Substitutions in a minibinder against a Comamonadaceae FecR family protein

The starting design is a 93-residue minibinder that lies along two strands of its target, a FecR family protein from Comamonadaceae.

Target, possibly one domain of the full protein: MSDRFLLCALVAALLATPAWADTAPKGERAGTFKQVEGSVTATLGSETRKVRSGDAVFPNDRIQTAADGAAALTLRDGTELVLGPQAQLQVAGFEFEPTTQSGSLLLSLLHGSLRMVSGLIAKLQPEKAQVKTPTLVIGLRGTDFIVEAP

Starting binder: MEDWDLYIEPNTPADGKRPLSIYINKKDKNTYDVILRYGDKENPDKKVEKRLSYKGKTLQEVLDEAFKKAAEKFEVVAKNPPLTIRIYDDLLN

Co-folded model of the target and the binder:
């Protein structure tokens, strides 16, 4: 008796949402938070989470550091990022295929400071790695730099 | 598309101002070649290029000189809004 009701409920749920439901797996992680100080959050879509060392970074994460906050993270291509206090960075795009070492990286720094040490994407295909601010697009081959956006 | 060691381009069109793009290649261990690309004064949609070469300077010094040259000689908006870029060019090329 319960098996028929359970089966009907499962089928009805599947039929109600299969075509447009957000049931696709989350995108492959972009990287890892290596060091987190103070208050740091990551927002993906409408969901905000407090992050800690070891937490995953996903493509399209919007990372925010509070006045006491700072974060270091490493992307799968070896890119290292450091956010200072009161910063807002979106990992607007990240793709990396380790076999071919091809990919793309798009970072959007809305304000605050970002230190970037280039990984394989920027070193091998610098045209595929960009840092944007509200007014500028910056591309830089394989180096260690700081960008500040007021 | 060219492989530049550094480039800076406008993210949005500049209203009533001539936007500046900066492209830098390290030619050799002592020389950077720079292209400044901006809208023509009389025909802003027409791009104009100015080529510069700097010897014996770090990438940071070259970038700073390029912004200064653009601001004072070509009447273009080089740092709008204010943007600070600090480069550690021990990894460049």
């Amino acid at each position: 008796m319960s098996d028929r009701f359970l089966l009907c409920a499962l089928v009805a749920a599947l039929l109600a949402t299969p075509a447009w439901a957000d049931t696709a797996p989350k995108g492959e992680r972009a990287g890892t938070f290596k060091q987190v100080e103070g208050s740091v959050t990551a927002t993906l879509g409408s969901e905000t989470r407090k992050v800690r060392s070891g937490d995953a970074v996903f493509p399209n994460d919007r990372i925010q550091t509070a006045a006491d906050g700072a974060a270091a993270l490493t992307l799968r291509d070896g890119t290292e990022l450091v956010l200072g206090p009161q910063a807002q960075l979106q990992v607007a795009g990240f793709e990396f295929e380790p076999t071919t070492q091809s990919g793309s990286l798009l970072l959007s720094l809305l304000h605050g400071s970002l230190r970037m040490v280039s990984g394989l994407i920027a070193k091998l295909q610098p045209e595929k790695a960009q840092v944007k601010t509200p007014t500028l697009v910056i591309g830089l081959r394989g180096t260690d730099f700081i960008v500040e956006a007021p | 598309m060219e492989d530049w060691d550094l480039y800076i381009e406008p993210n949005t069109p500049a209203d009533g101002k001539r936007p500046l793009s900066i492209y830098i290649n390290k030619k050799d261990k002592n020389t950077y070649d720079v292209i400044l690309r901006y809208g023509d004064k009389e025909n802003p949609d027409k791009k104009v290029e100015k080529r510069l070469s700097y010897k014996g300077k770090t990438l940071q010094e070259v970038l700073d000189e390029a912004f200064k040259k653009a601001a004072e000689k070509f009447e273009v908006v080089a740092k709008n809004p204010p943007l600070t870029i600090r480069i550690y060019d021990d990894l460049l090329n």

All residues numbered above 100 here are the target's, and the rest are the binder's. Around the binder's first strand, D5, Y7, E9 and N11 form backbone hydrogen bonds with R141, G139, V137 and T135. Around its fifth, T84, R86 and Y88 do likewise with E148, I146 and D144. L6, I8, L83, I85 and I87 cover the hydrophobic row of L136, I138 and L140, while D3 and D5 form salt bridges with R141.

All structures and binding changes are computed predictions, with no measurement to confirm them. Each trial is built on and compared with the template, meaning the best design so far.

Trial 1. Following D5->S in the first strand, predicted binding is reduced. Serine keeps the backbone pairing with R141, but offers a neutral hydrogen bond where aspartate made a salt bridge. Losing the charge pairing is the likely cost, and the template keeps D5.

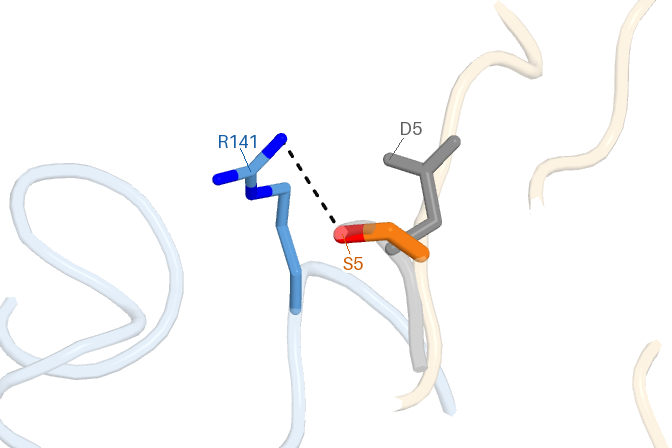
D5->S beside target R141, with the old side chain gray, the new one orange and target residues blue. Here and below, any dashes link polar atoms that lie close in one sampled model; only those that persist from model to model count as bonds in the text.

Trial 2. With the loop substitutions D3->L and L91->I, modelled binding appears essentially unaffected. Position 3 loses its salt bridge to R141 but also escapes the like charge of E127, which may even out. Residue 91 shifts from T143 to D144, and W4 settles against P126 and G139. Neither substitution is kept.

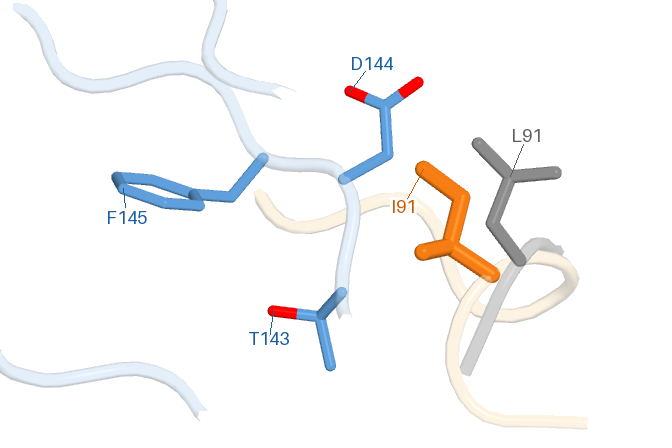
L91->I near target T143, D144 and F145, with the old binder laid onto the new pose.

Trial 3. Together, the loop changes N11->L and L83->S increase the binder's predicted affinity. L11 gives up asparagine's hydrogen bond to the T133 backbone but still pairs with T135 and lies against T135, L136 and V137. S83 trades leucine's contact with I138 for hydrogen bonds to T133 and T135, and W4 gains contacts with P126, G139 and R141. Swapping the polar and greasy groups may suit this mixed patch, though neither substitution can be credited alone. Both enter the template.

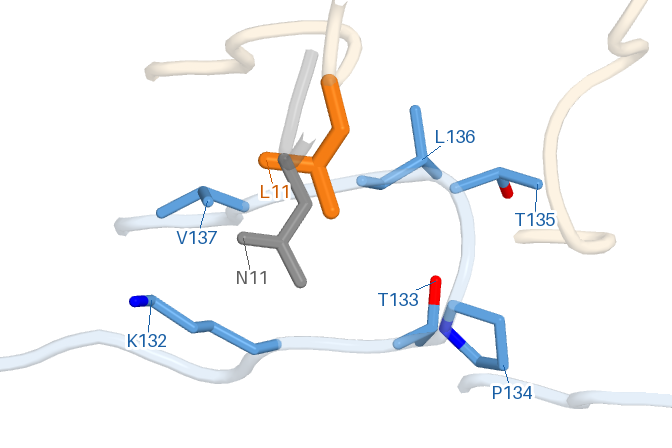
N11->L alongside target residues K132 through V137.

Trial 4. For the D3->W, E9->F variant, computed affinity falls relative to the template. W3 replaces the salt bridge with contacts to P126 and R141, while W4 loses its own to P126, G139 and R141, so the two rings may compete for space. F9 only preserves the backbone bond to V137. The template stands.

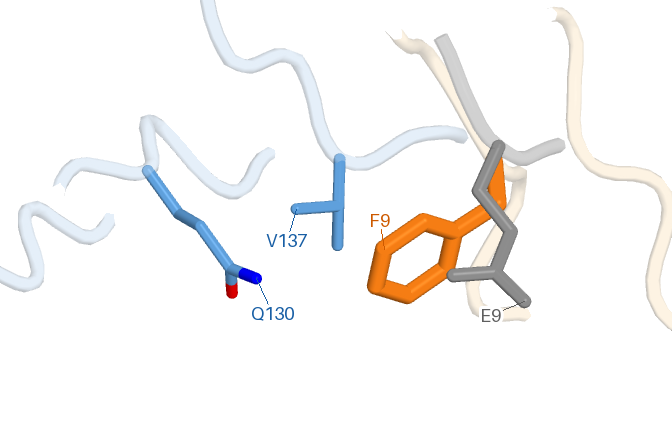
E9->F near target Q130 and V137.

Trial 5. For Y7->K with E9->D, we'd expect binding on par with the template's. Lysine loses the ring's contact with G139, but both first-strand positions keep their backbone bonds, to G139 and V137. That suggests the main chain does most of the work here. Neither is adopted.

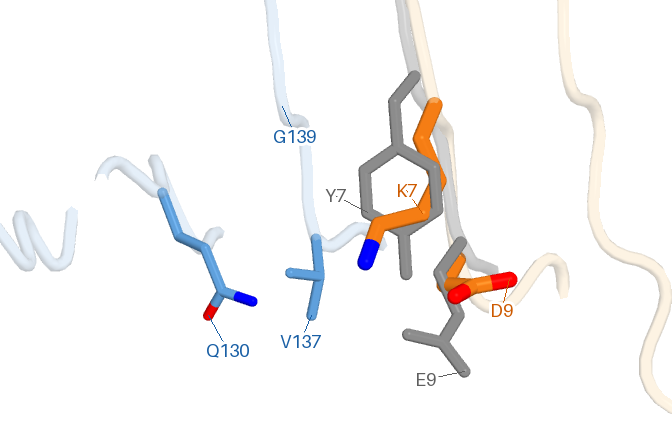
Y7->K and E9->D with target Q130, V137 and G139.

Trial 6. The verdict on D3->L, E9->I and L92->F is a large predicted loss. In the template, D3 bridges to R141, E9 pairs with V137, and loop residue L92 has no lasting target contact. The variant cannot be placed reliably on the target, so there are no new contacts to explain the result. All three are discarded.

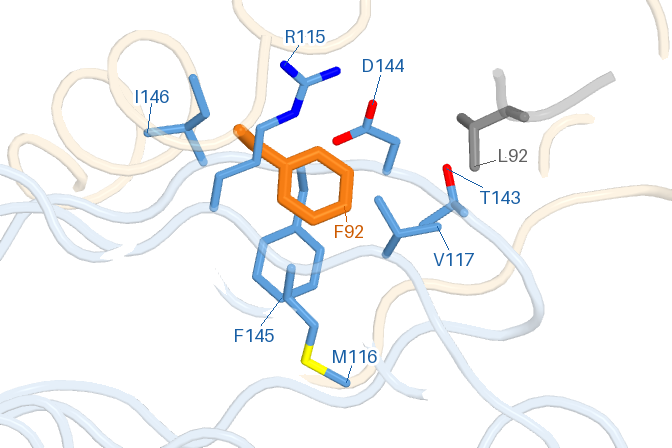
L92->F near target R115 to V117 and T143 to I146, with the variant laid onto the earlier design's pose.

Trial 7. Following D3->Q, E9->Y and S83->A, predicted binding is sharply reduced. Q3 only grazes R141, and W4 loses its backbone bond to that residue. Alanine has no hydroxyl to bond with T133 and T135, and it also leaves L136. Y9 adds contact with V137, but several small losses may outweigh that. The template is unchanged.

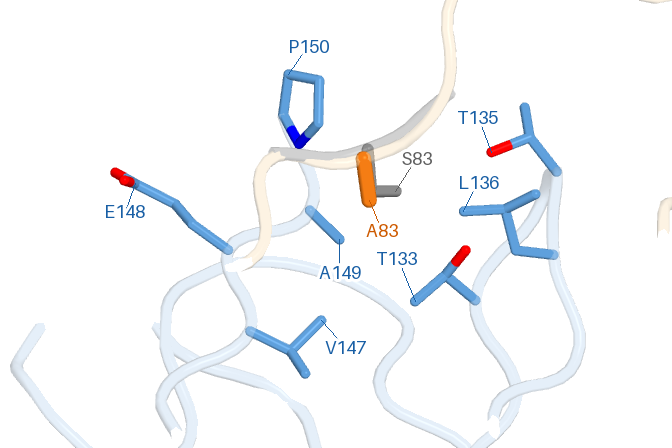
S83->A among target T133, T135, L136 and V147 to P150.

Trial 8. In the presence of P10->V alone, modelled binding appears enhanced. Both residues only brush T135 and L136, so contacts don't explain the gain. Proline lacks a backbone NH and fits strands poorly, whereas valine favors them, so the first strand may be steadier. The D3 salt bridge disappears, suggesting it is dispensable. V10 joins the template.

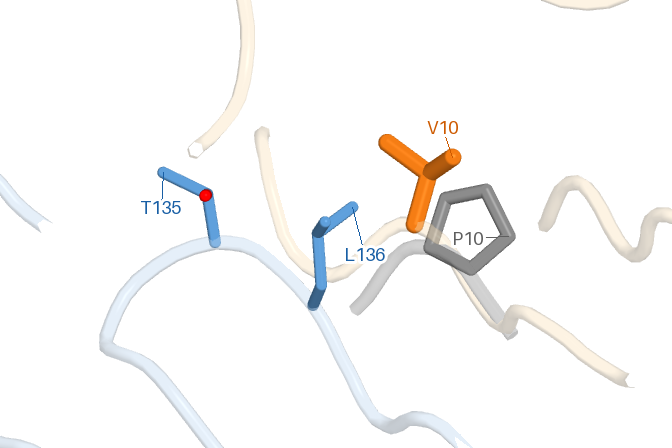
P10->V next to target T135 and L136.

Trial 9. Combining D5->I, E9->L and S83->F decreases the binder's predicted affinity. I5 keeps the backbone bond to R141 without the salt bridge, echoing trial 1. F83 touches L136 but forfeits serine's hydrogen bonds, and P82 loses contact with L136. L9 adds contact with V137. The lost charge is a plausible contributor, though it isn't isolated, and none of the three is kept.

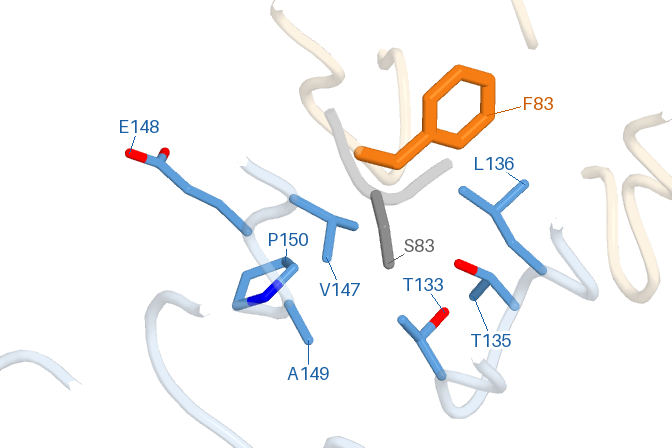
S83->F with target T133, T135, L136 and V147 to P150.

Trial 10. For the W4->K, D5->W variant, computed affinity falls steeply. In its loop, W4 rests against P126, E127, G139 and L140, whereas K4 hardly reaches R141. W5 retains only the backbone bond. Removing a broad aromatic contact and the salt bridge, while putting a positive charge near an arginine, probably undermines this end of the interface. W4 and D5 stay.

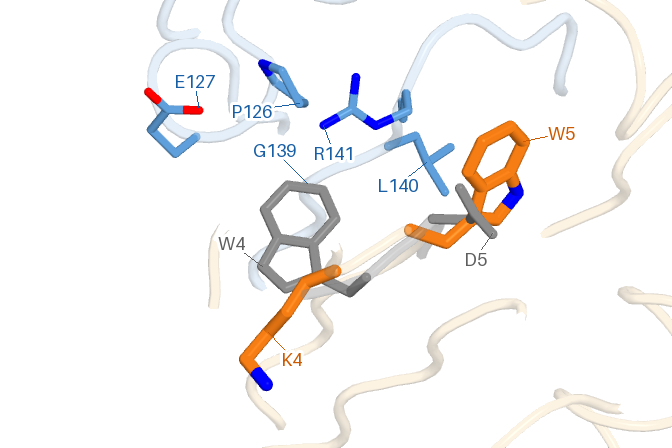
W4->K and W4's neighbor D5->W beside target P126, E127, G139, L140 and R141.

Trial 11. For E9->Q with N80->L, we'd expect stronger binding than the template's. Q9 makes the same backbone bond to V137. In a loop, L80 lightly touches T135 and L136, where asparagine had no stable contact. Meanwhile F67 and P82 leave L136, and S83 loses its bond to T133. A little hydrophobic cover from L80 may help, but the contacts give no clear explanation. Both are carried forward.

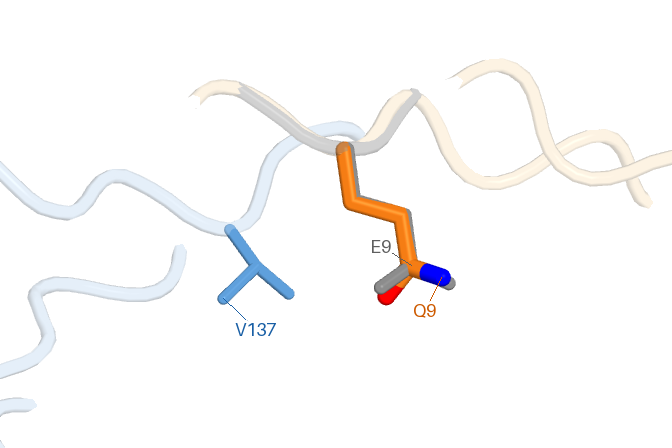
E9->Q opposite target V137.

Trial 12. L80->R with T84->H comes out as a predicted loss. R80 gives up the light contact with T135 and L136, while H84 keeps the backbone bond to E148. A charge may suit position 80 poorly, or histidine may pair less comfortably than strand-favoring threonine. S83 regains hydrogen bonds to T133 and T135, so those alone don't secure a gain. The template stands.

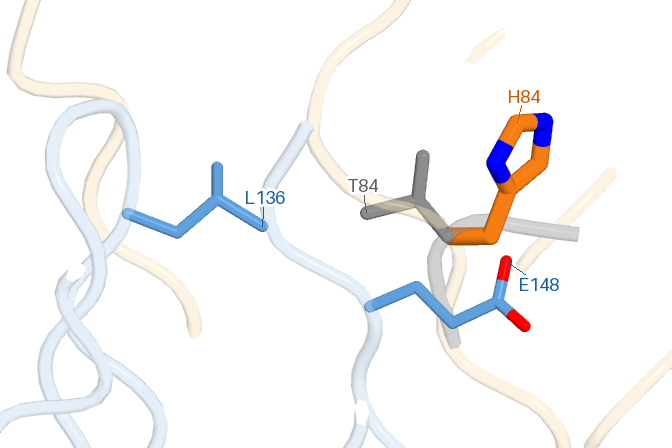
T84->H near target L136 and E148.

Trial 13. Following Q9->E, D89->E and L92->D, predicted binding is enhanced. Position 9 returns to glutamate, still paired with V137. In the final loop, E89 keeps aspartate's backbone hydrogen bond to T143, and D92 drops leucine's faint contact with G142 and T143. No new contact accounts for the gain, though a mostly exposed position may prefer a polar residue. All three enter the template.

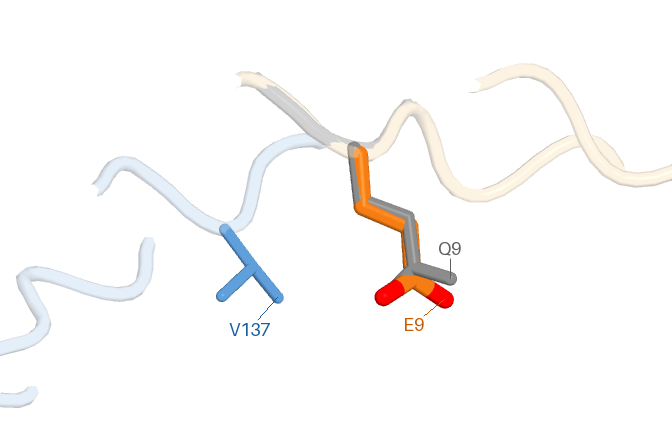
Q9->E across from target V137.

Trial 14. In the presence of S83->T, I85->V and Y88->W, modelled binding appears diminished. T83 hydrogen-bonds to E148, which serine by now only skims, and W88 adds R115 to tyrosine's contacts with D144 and I146. In the fifth strand, however, the shorter V85 scarcely reaches L136 and I138, where isoleucine fits snugly. That looser fit is the likeliest cause, though it isn't tested alone. Nothing is kept.

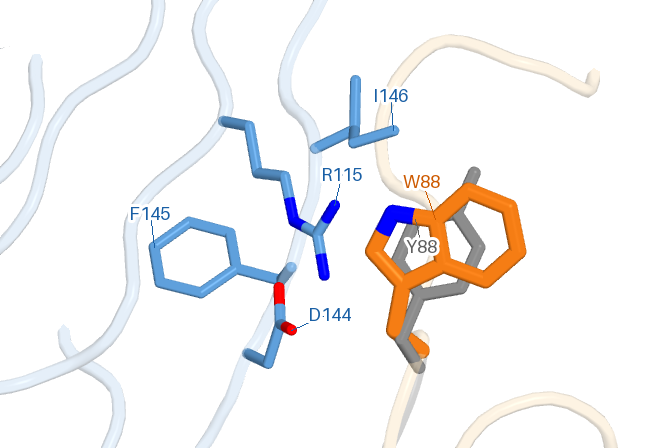
Y88->W with target R115, D144, F145 and I146.

Trial 15. The set N43->D, F74->Y and Y88->L does not appreciably alter predicted affinity. Loop positions 43 and 74 make no sustained target contact before or after. L88 keeps the backbone bond to D144, lies against D144 and I146, and reaches R115, so an aromatic ring seems unnecessary here. The template is retained.

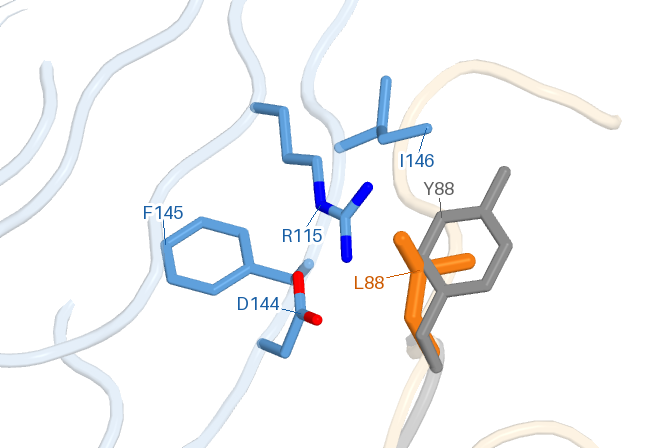
Y88->L beside target R115, D144, F145 and I146.

Trial 16. For the E9->Q, Y88->L variant, computed affinity stays about level. Q9 still pairs with V137, and L88 repeats its contacts from trial 15. Glutamate and glutamine thus look interchangeable at position 9, hinting that the gains in trials 11 and 13 came from the accompanying substitutions. Neither change is adopted.

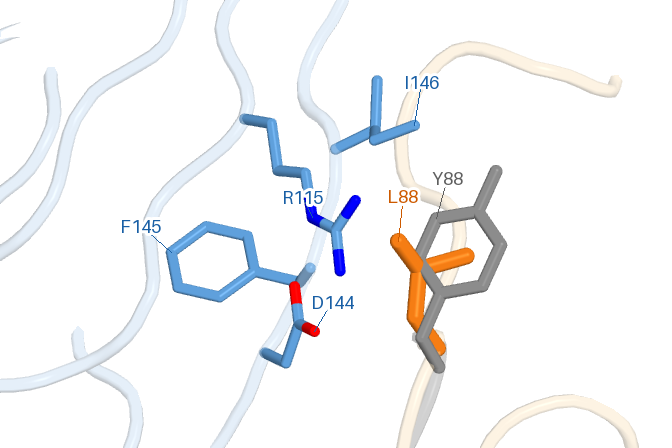
Y88->L and target residues R115 and D144 to I146.

The best design is the template from trial 13, carrying P10->V, N11->L, N80->L, L83->S, D89->E and L92->D. It is predicted to bind far better than the start, and its interface is modelled with confidence.

Final binder: MEDWDLYIEVLTPADGKRPLSIYINKKDKNTYDVILRYGDKENPDKKVEKRLSYKGKTLQEVLDEAFKKAAEKFEVVAKLPPSTIRIYEDLDN

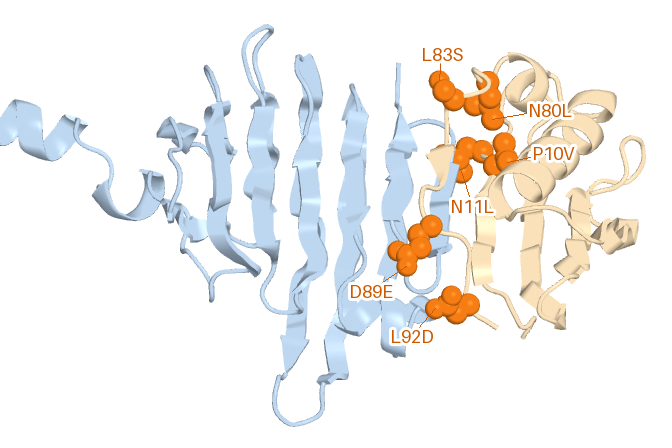
The final complex, with the target pale blue, the binder pale orange and side chains that differ from the start as orange spheres.

For this target, the predictions favor a binder that pairs its backbone along two stretches: binder positions 5, 7, 9 and 11 against R141, G139, V137 and T135, and 84, 86 and 88 against E148, I146 and D144. Hydrophobic side chains cover the target's nonpolar row, with L6 on L140, V10 on L136, and I85 on L136 and I138. At position 10, valine is preferred to proline.

They also favor aspartate at 5 for the R141 salt bridge and, less directly, tryptophan at 4 against P126 and L140. Leucine at 11 and 80, serine at 83 and acidic residues at 89 and 92 all arrived in combinations, so their separate value is uncertain. Position 7 appears to accept lysine, 88 leucine, and 9 glutamate, aspartate or glutamine.

The clearest thing to avoid is removing the charge at 5. Replacing W4, shortening I85 and placing a large hydrophobic residue at 9 also look unfavorable, though each was tried only alongside other substitutions.